The target is bS16, a protein of the small subunit of the bacterial ribosome. The site lies toward its C-terminal end, where helices and adjoining loops present a mixture of charged and hydrophobic side chains.

Target sequence: MATKIRLARAGAKKKPFYQIIVADVRSRRDGRFIENVGTYDPNQNPAAVKFEEAKTLEWLGKGAQPTDTVKQILKKAGIWEKFVAKSV

The binder is a nanobody, which starts as: QWQLVESGGGLVQAGGSLRLSCTASGFTVSTTDIGWYRQTAGNEREWVAFIYSDGFLTYADSVKGRFTISRDNAKNTVYLQMNSLKPEDTAVYYCAAVETSYAPGLRLRVYWGQGTPVTVSS

Backbone model:
């Protein structure tokens, strides 16, 4: 199953809040997803990011593809670099 | 083919400084994501510092403010300047280069050097 890790909008119309989710690559953007691996709150200064680190690394190891936006968030959180360390 | 050679490791007293070098062949450091990792016996490799091809730098919390990653494109070399060294910095240091242009949607291909040992004595 081809999967991606992407942002899914949640929260109020003028206060965007995002879940970081794993979904099938063919799923609609506002459709069902497989698992929530974190949150991204751009309303805070600096923007607040929370990852379920172990879950996130597991999905990356299974080949889940982060969108460009999620990849940048992963880099700022230090998770992308930890994923590199687990690659042989 | 991609190869990485680390150098500059050695024995240093706590509080001292050391500069590690990672010289690349088979690819250009300026267009490649490259990082430094370290490993002690019986443990997983630990991320230390990373320089992305676009120049973005990231550091592990344990080294932030003490270590600086940089690159010299003319020498095709990435450096790790380590200051204010502590005994817990003792490890074998590896550089890693990430090849991401190969297959969209697939696993990373990561190339590792042989490592350079660093010992920080109290």
């Amino acid at each position: 199953m081809a999967t991606k890790i992407r942002l899914a909008r949640a929260g109020a119309k003028k206060k965007p809040f995002y879940q970081i989710i794993v979904a099938d690559v063919r799923s609609r953007r506002d459709g069902r997803f497989i698992e929530n691996v974190g949150t991204y709150d751009p309303n805070q200064n600096p923007a607040a990011v929370k990852f379920e680190e172990a879950k996130t690394l597991e999905w990356l190891g299974k080949g889940a593809q982060p969108t460009d936006t999620v990849k940048q968030i992963l880099k700022k959180a230090g998770i992308w670099e930890k994923f590199v360390a687990k690659s042989v | 083919q991609w190869q990485l050679v680390e150098s500059g490791g050695g024995l240093v007293q706590a509080g001292g400084s050391l500069r590690l070098s990672c010289t690349a062949s088979g690819f250009t450091v300026s267009t490649t994501d490259i990082g430094w990792y370290r490993q002690t016996a019986g443990n997983e490799r630990e991320w230390v510092a990373f320089i992305y091809s676009d120049g973005f730098l990231t550091y592990a919390d344990s080294v932030k403010g003490r270590f600086t990653i940089s690159r010299d494109n003319a020498k095709n070399t990435v450096y790790l300047q380590m200051n204010s060294l502590k005994p817990e910095d003792t490890a074998v240091y590896y550089c890693a280069a990430v090849e991401t242009s190969y297959a969209p949607g697939l696993r990373l291909r990561v190339y590792w050097g042989q490592g350079t040992p660093v010992t920080v004595s109290s």

All structures and binding outcomes here are computed, not measured. Numbering is sequential along each chain and follows no antibody scheme.

At the outset, the binder's CDR2 loop meets target K75, K76 and E81, while CDR3 gathers around target V84, with framework residues in support. Each candidate is compared with the parent sequence, the best design so far, and its substitutions are carried forward only if it improves on that parent.

Once V98→L is made, the binder is predicted to grip the target about as tightly as the parent sequence does. Either side chain at this CDR3 position rests against target V84. Binder R107 loses a hydrogen bond and binder L108 leaves target W80, at no evident net cost.

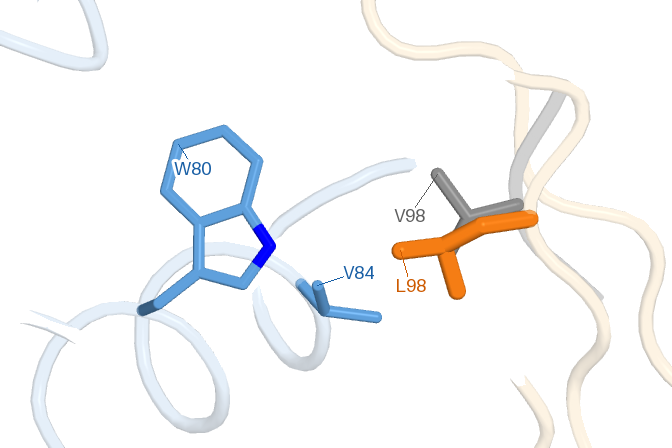
V98→L is shown near target W80 and V84, with the old side chain gray, the new one orange and target residues blue. Throughout, dashed lines are the polar contacts of just the one model drawn; the description keeps to bonds found in a majority of the models.

Adding R107→K should leave predicted binding essentially unchanged. The CDR3 arginine donates a hydrogen bond to the backbone of target G61, whereas lysine finds no lasting partner. That bond therefore seems to contribute little.

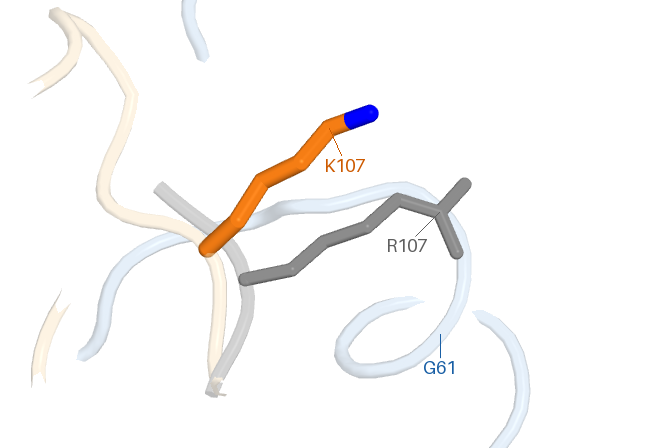
R107→K is shown beside target G61.

With V110→P, the binder is expected to bind much as before. Proline preserves this CDR3 position's contacts with target V84 and S87, and binder L108 now reaches S87 too. One compact side chain can apparently replace another here.

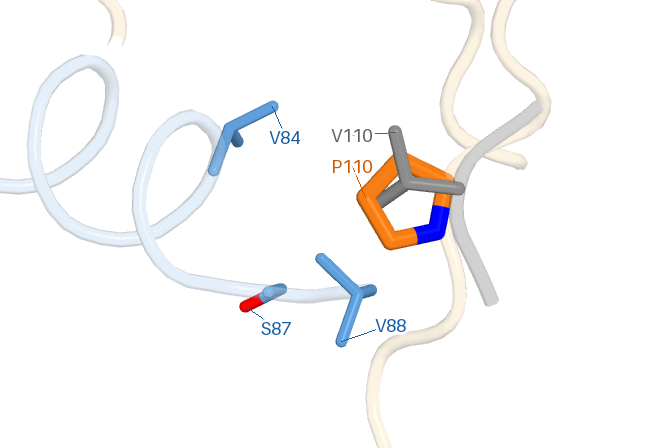
V110→P is shown with target V84, S87 and V88.

The next candidate carries V110→L, and its computed binding is far weaker than the parent's. Valine fits against target V84 and S87, but the leucine variant has no reliable bound arrangement. Since proline is tolerated, leucine's longer reach is a plausible cause.

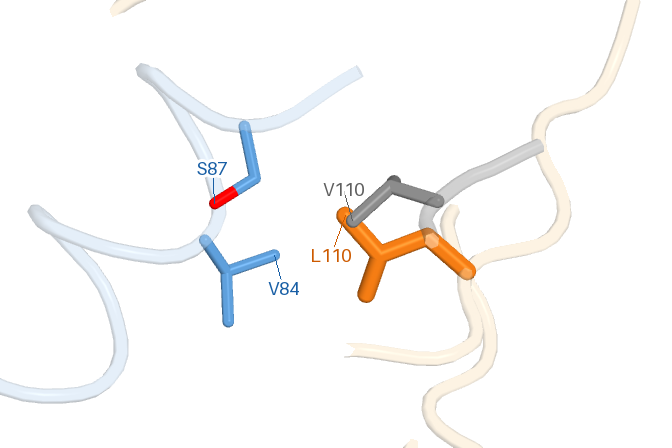
V110→L is shown with target V84 and S87.

Once F50→I, F56→Q and T58→Y are made in CDR2, the modelled grip is looser. In the parent, F50 lies against target E81 and V84, F56 touches target K76, and T58 hydrogen-bonds to E81. The variant cannot be placed with confidence, and no single substitution can be blamed.

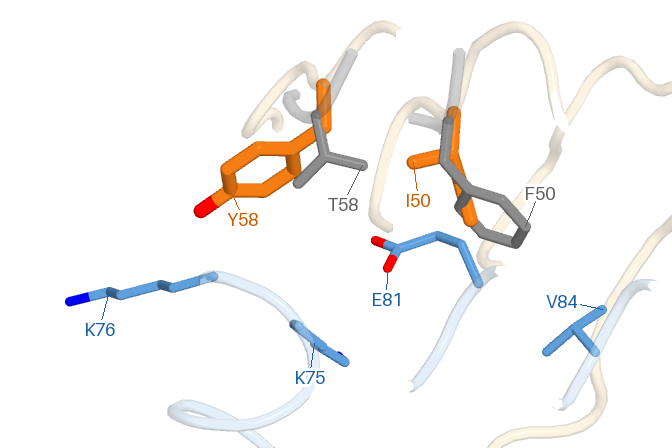
T58→Y and F50→I are shown with target K75, K76, E81 and V84.

Adding F56→M alone should make predicted binding tighter. Phenylalanine touches only target K76, while methionine lies along both K75 and K76. Lysine has a hydrocarbon stem beneath its charge, and a flexible nonpolar chain may follow such stems better than a rigid ring. This candidate becomes the parent sequence.

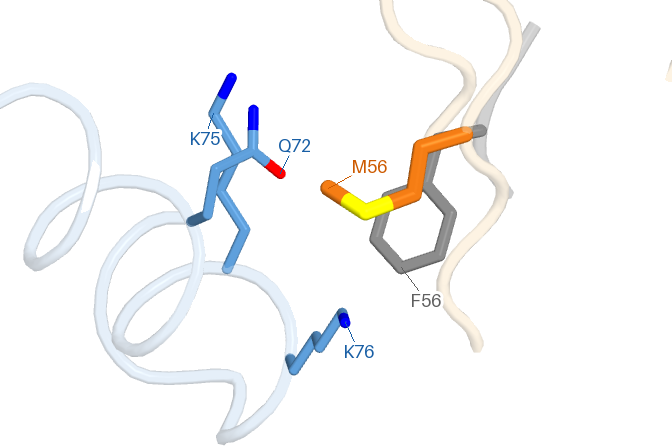
F56→M is shown with target Q72, K75 and K76.

With T58→S, the binder is expected to bind far less avidly. Both residues hydrogen-bond to target E81, so the contacts do not explain the loss. Threonine's extra methyl group may help fill space or steady the local backbone.

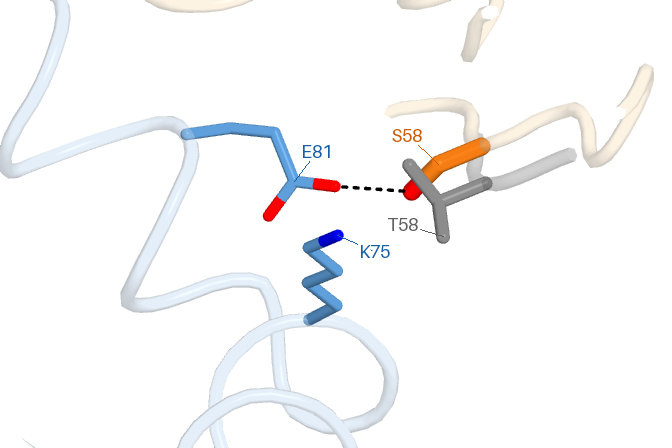
T58→S is shown with target K75 and E81.

For the candidate combining T58→I, Y102→A and V110→T, computed binding is stronger than the parent's. Isoleucine gives up the hydrogen bond to target E81 and leans on target K76. Threonine, similar in shape to valine, stays against target V84 and adds a hydrogen bond to its backbone, though it no longer touches S87. Binder Y37 also loses contact with V84, and CDR3 position 102 has no steady partner before or after. The credit cannot be divided, and all three substitutions enter the parent sequence.

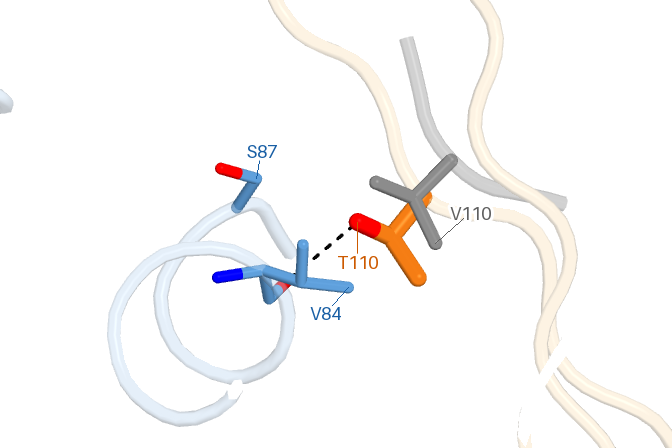
V110→T is shown with target V84 and S87.

Once M56→L, I58→T and T110→V are made, the predicted grip is about the same. Leucine touches target K75 as methionine does. Position 58 trades target K76 for its former bond to E81, position 110 loses its backbone bond, and binder Y37 and Y52 regain packing against target V84 and E81, respectively. These changes may offset one another, so I58 and T110 appear dispensable in this combination. The parent is retained.

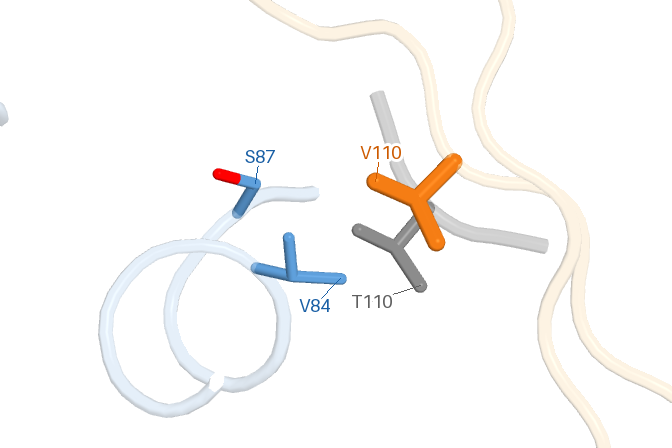
T110→V is shown with target V84 and S87.

Adding M56→G should make predicted binding much weaker. Glycine removes the side chain that lies on target K75, and no dependable complex emerges. Lost packing and a more flexible backbone could both contribute.

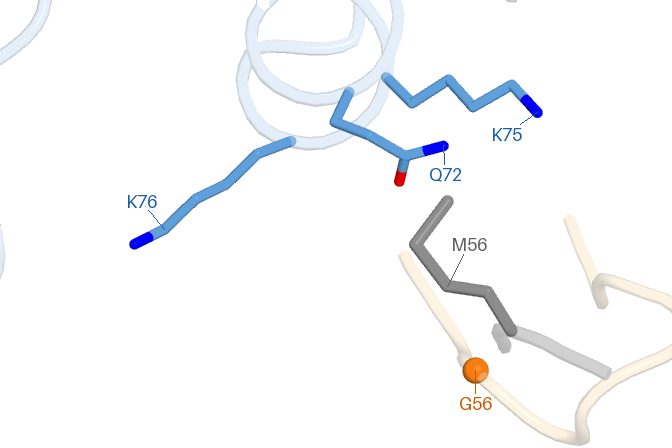
M56→G is shown with target Q72, K75 and K76.

With I58→H, the binder is expected to bind far less avidly. Histidine replaces packing against target K76 with hydrogen bonds to target E81 and the K75 backbone, and binder D33 gains a salt bridge to K75. However, binder W47 leaves target G78, binder L108 leaves target V84, and binder T110 loses its backbone bond. The new polar contacts seem to come at the expense of the wider fit.

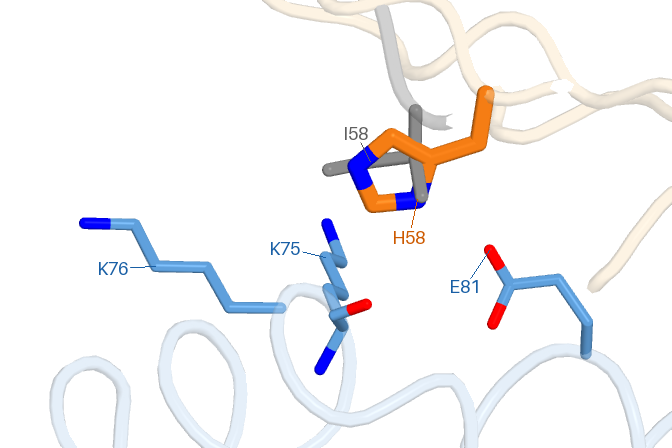
I58→H is shown with target K75, K76 and E81.

The next candidate joins F50→R, M56→Y and T110→E, and its computed binding is far weaker. No trustworthy arrangement replaces the parent's contacts with target K75, E81 and V84. Placing charges beside that hydrophobic valine may be costly, but the effect cannot be separated from that of the tyrosine.

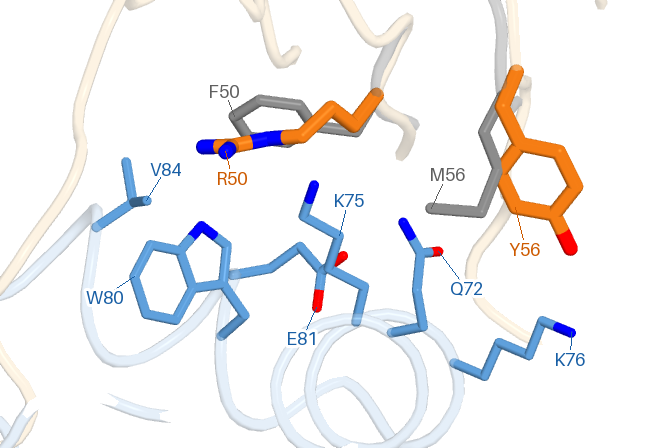
M56→Y and F50→R are laid onto the parent's pose near target K75, K76, E81 and V84.

Once G105→R is made, the binder is predicted to grip more tightly. The CDR3 glycine has no steady contact, whereas arginine rests on target G63, and neighbouring binder L106 gains a backbone-to-backbone hydrogen bond with that same residue. No salt bridge appears, so the benefit probably comes from seating the loop against the target. R105 joins the parent sequence.

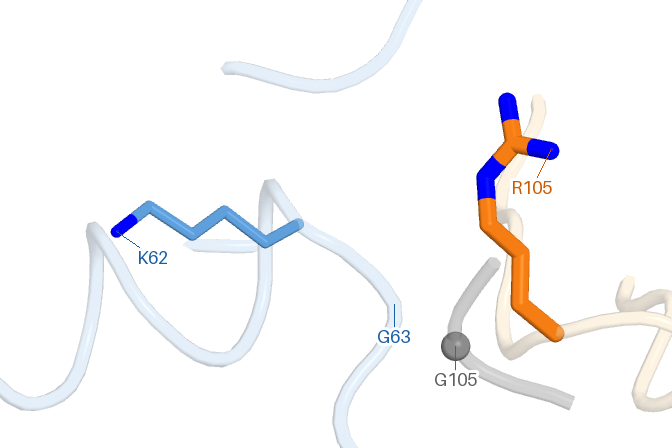
G105→R is shown near target K62 and G63, with the old binder laid onto the new pose.

Adding M56→L, I58→T and R105→G should make predicted binding weaker. Methionine in this parent spans target Q72, K75 and K76, but leucine touches only K75. Position 58 exchanges both lysines for a bond to target E81. Glycine merely grazes target Q65, and binder L106 comes away from target G63. The same leucine and threonine were tolerated in an earlier combination, which points toward the loss of arginine without proving it responsible.

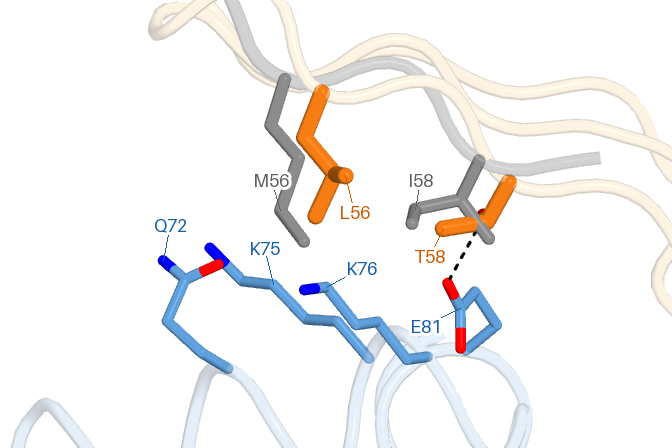
M56→L and I58→T are shown with target Q72, K75, K76 and E81.

With F50→L, Y52→D and L106→D, the binder is expected to bind far less avidly. It shifts on the target, and position 50 leaves target V84 for K75. Position 52 gives up target W80 and E81 for a hydrogen bond to Q72 and a salt bridge to K75. Binder L106, which bonds to target G63 and covers A64, W80 and F83, becomes an aspartate that only brushes Q65. New charge pairs apparently fail to repay the lost hydrophobic packing, though the individual effects are unresolved.

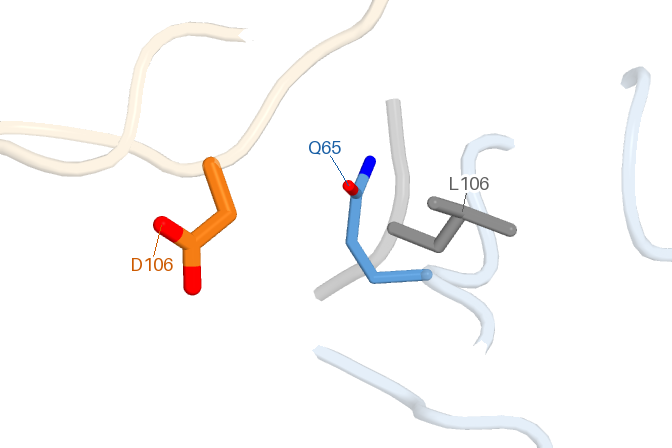
L106→D is shown near target Q65, with the old binder laid onto the new pose.

For the candidate with F50→L, I58→Q and T110→M, computed binding is far weaker than the parent's. The original residues together engage target K75, K76, E81, V84 and S87. The variant's placement is too uncertain to show which of these contacts fail.

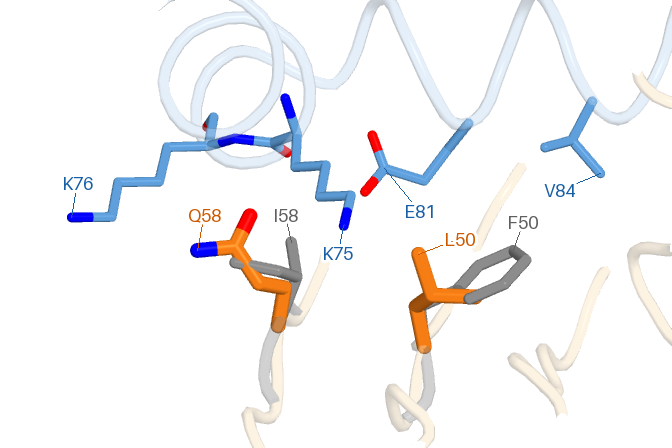
I58→Q and F50→L are laid onto the parent's pose near target K75, K76, E81 and V84.

Once T110→M is made alone, the modelled grip is much looser. Methionine touches target V84 and S87 but lacks threonine's hydrogen bonds to their backbones, and binder R109 loses contact with target V88. Valine also lacks those bonds and is tolerated, so excess length, as with leucine, is probably part of the cause.

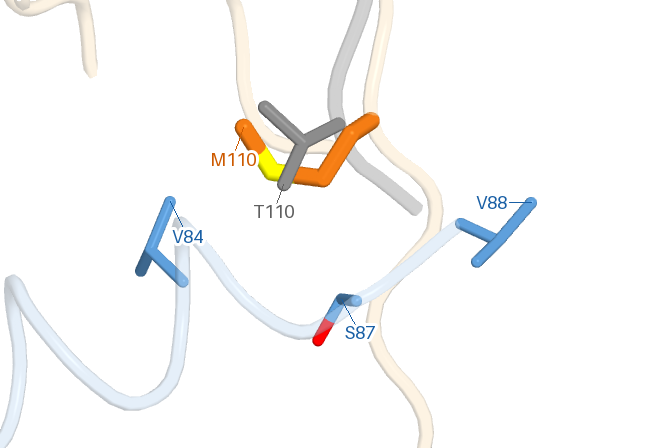
T110→M is shown with target V84, S87 and V88.

Adding I58→H to the parent that now carries R105 should make predicted binding much weaker. Where isoleucine lies on both target lysines, histidine keeps K76 and again bonds to E81 and the K75 backbone, while binder M56 loses K76. Extra hydrogen bonds once more seem a poor exchange for a compact, branched side chain.

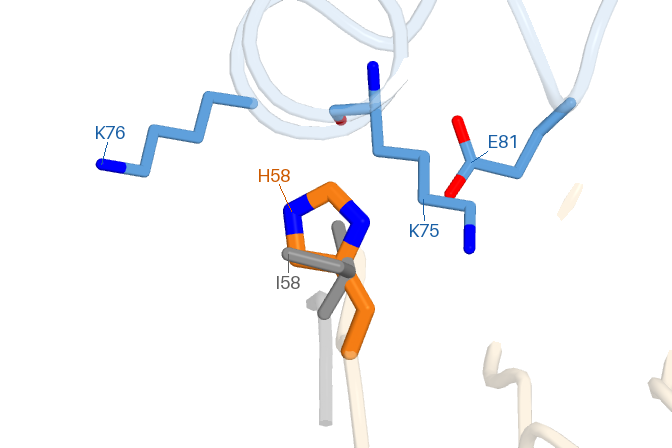
I58→H is shown with target K75, K76 and E81.

The best design overall carries F56→M, T58→I, Y102→A, G105→R and V110→T. It is predicted to bind far better than the starting nanobody, through a confidently modelled interface.

Final sequence: QWQLVESGGGLVQAGGSLRLSCTASGFTVSTTDIGWYRQTAGNEREWVAFIYSDGMLIYADSVKGRFTISRDNAKNTVYLQMNSLKPEDTAVYYCAAVETSAAPRLRLRTYWGQGTPVTVSS

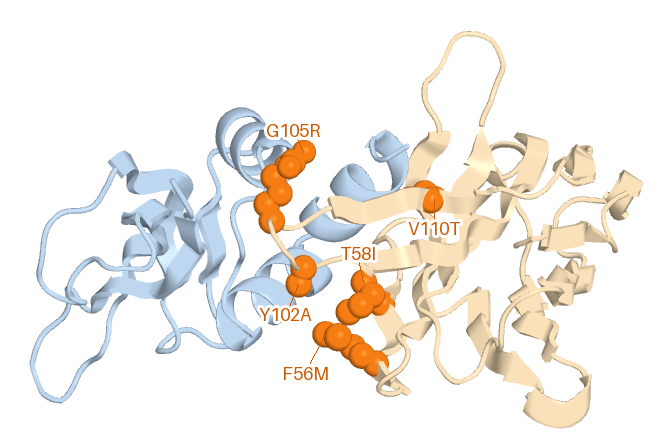
The final complex is shown with the target pale blue, the binder pale orange and the side chains that differ from the start as orange spheres.

The predictions favor a binder that covers target W80, F83 and V84 with aromatic and aliphatic side chains, here F50, Y52, V98, L106 and L108. Binder Y37 and Y52 hydrogen-bond to target E81, with framework W47 and W112 packing nearby. Along target K75 and K76, the preference is for a flexible nonpolar residue such as methionine at binder position 56 and a β-branched one, isoleucine or threonine, at 58. In CDR3, arginine is favored at 105, where it accompanies backbone pairing with target G63. Position 110 is best kept compact, with threonine able to bond to the target backbone.

The predictions disfavor long side chains at binder position 110, glycine at 56, and serine or histidine at 58. Every combination that replaces F50 also fares worse, including those that bring charges to the hydrophobic patch, although these effects are never isolated. Added hydrogen bonds and salt bridges appear to offer little when the surrounding packing is given up.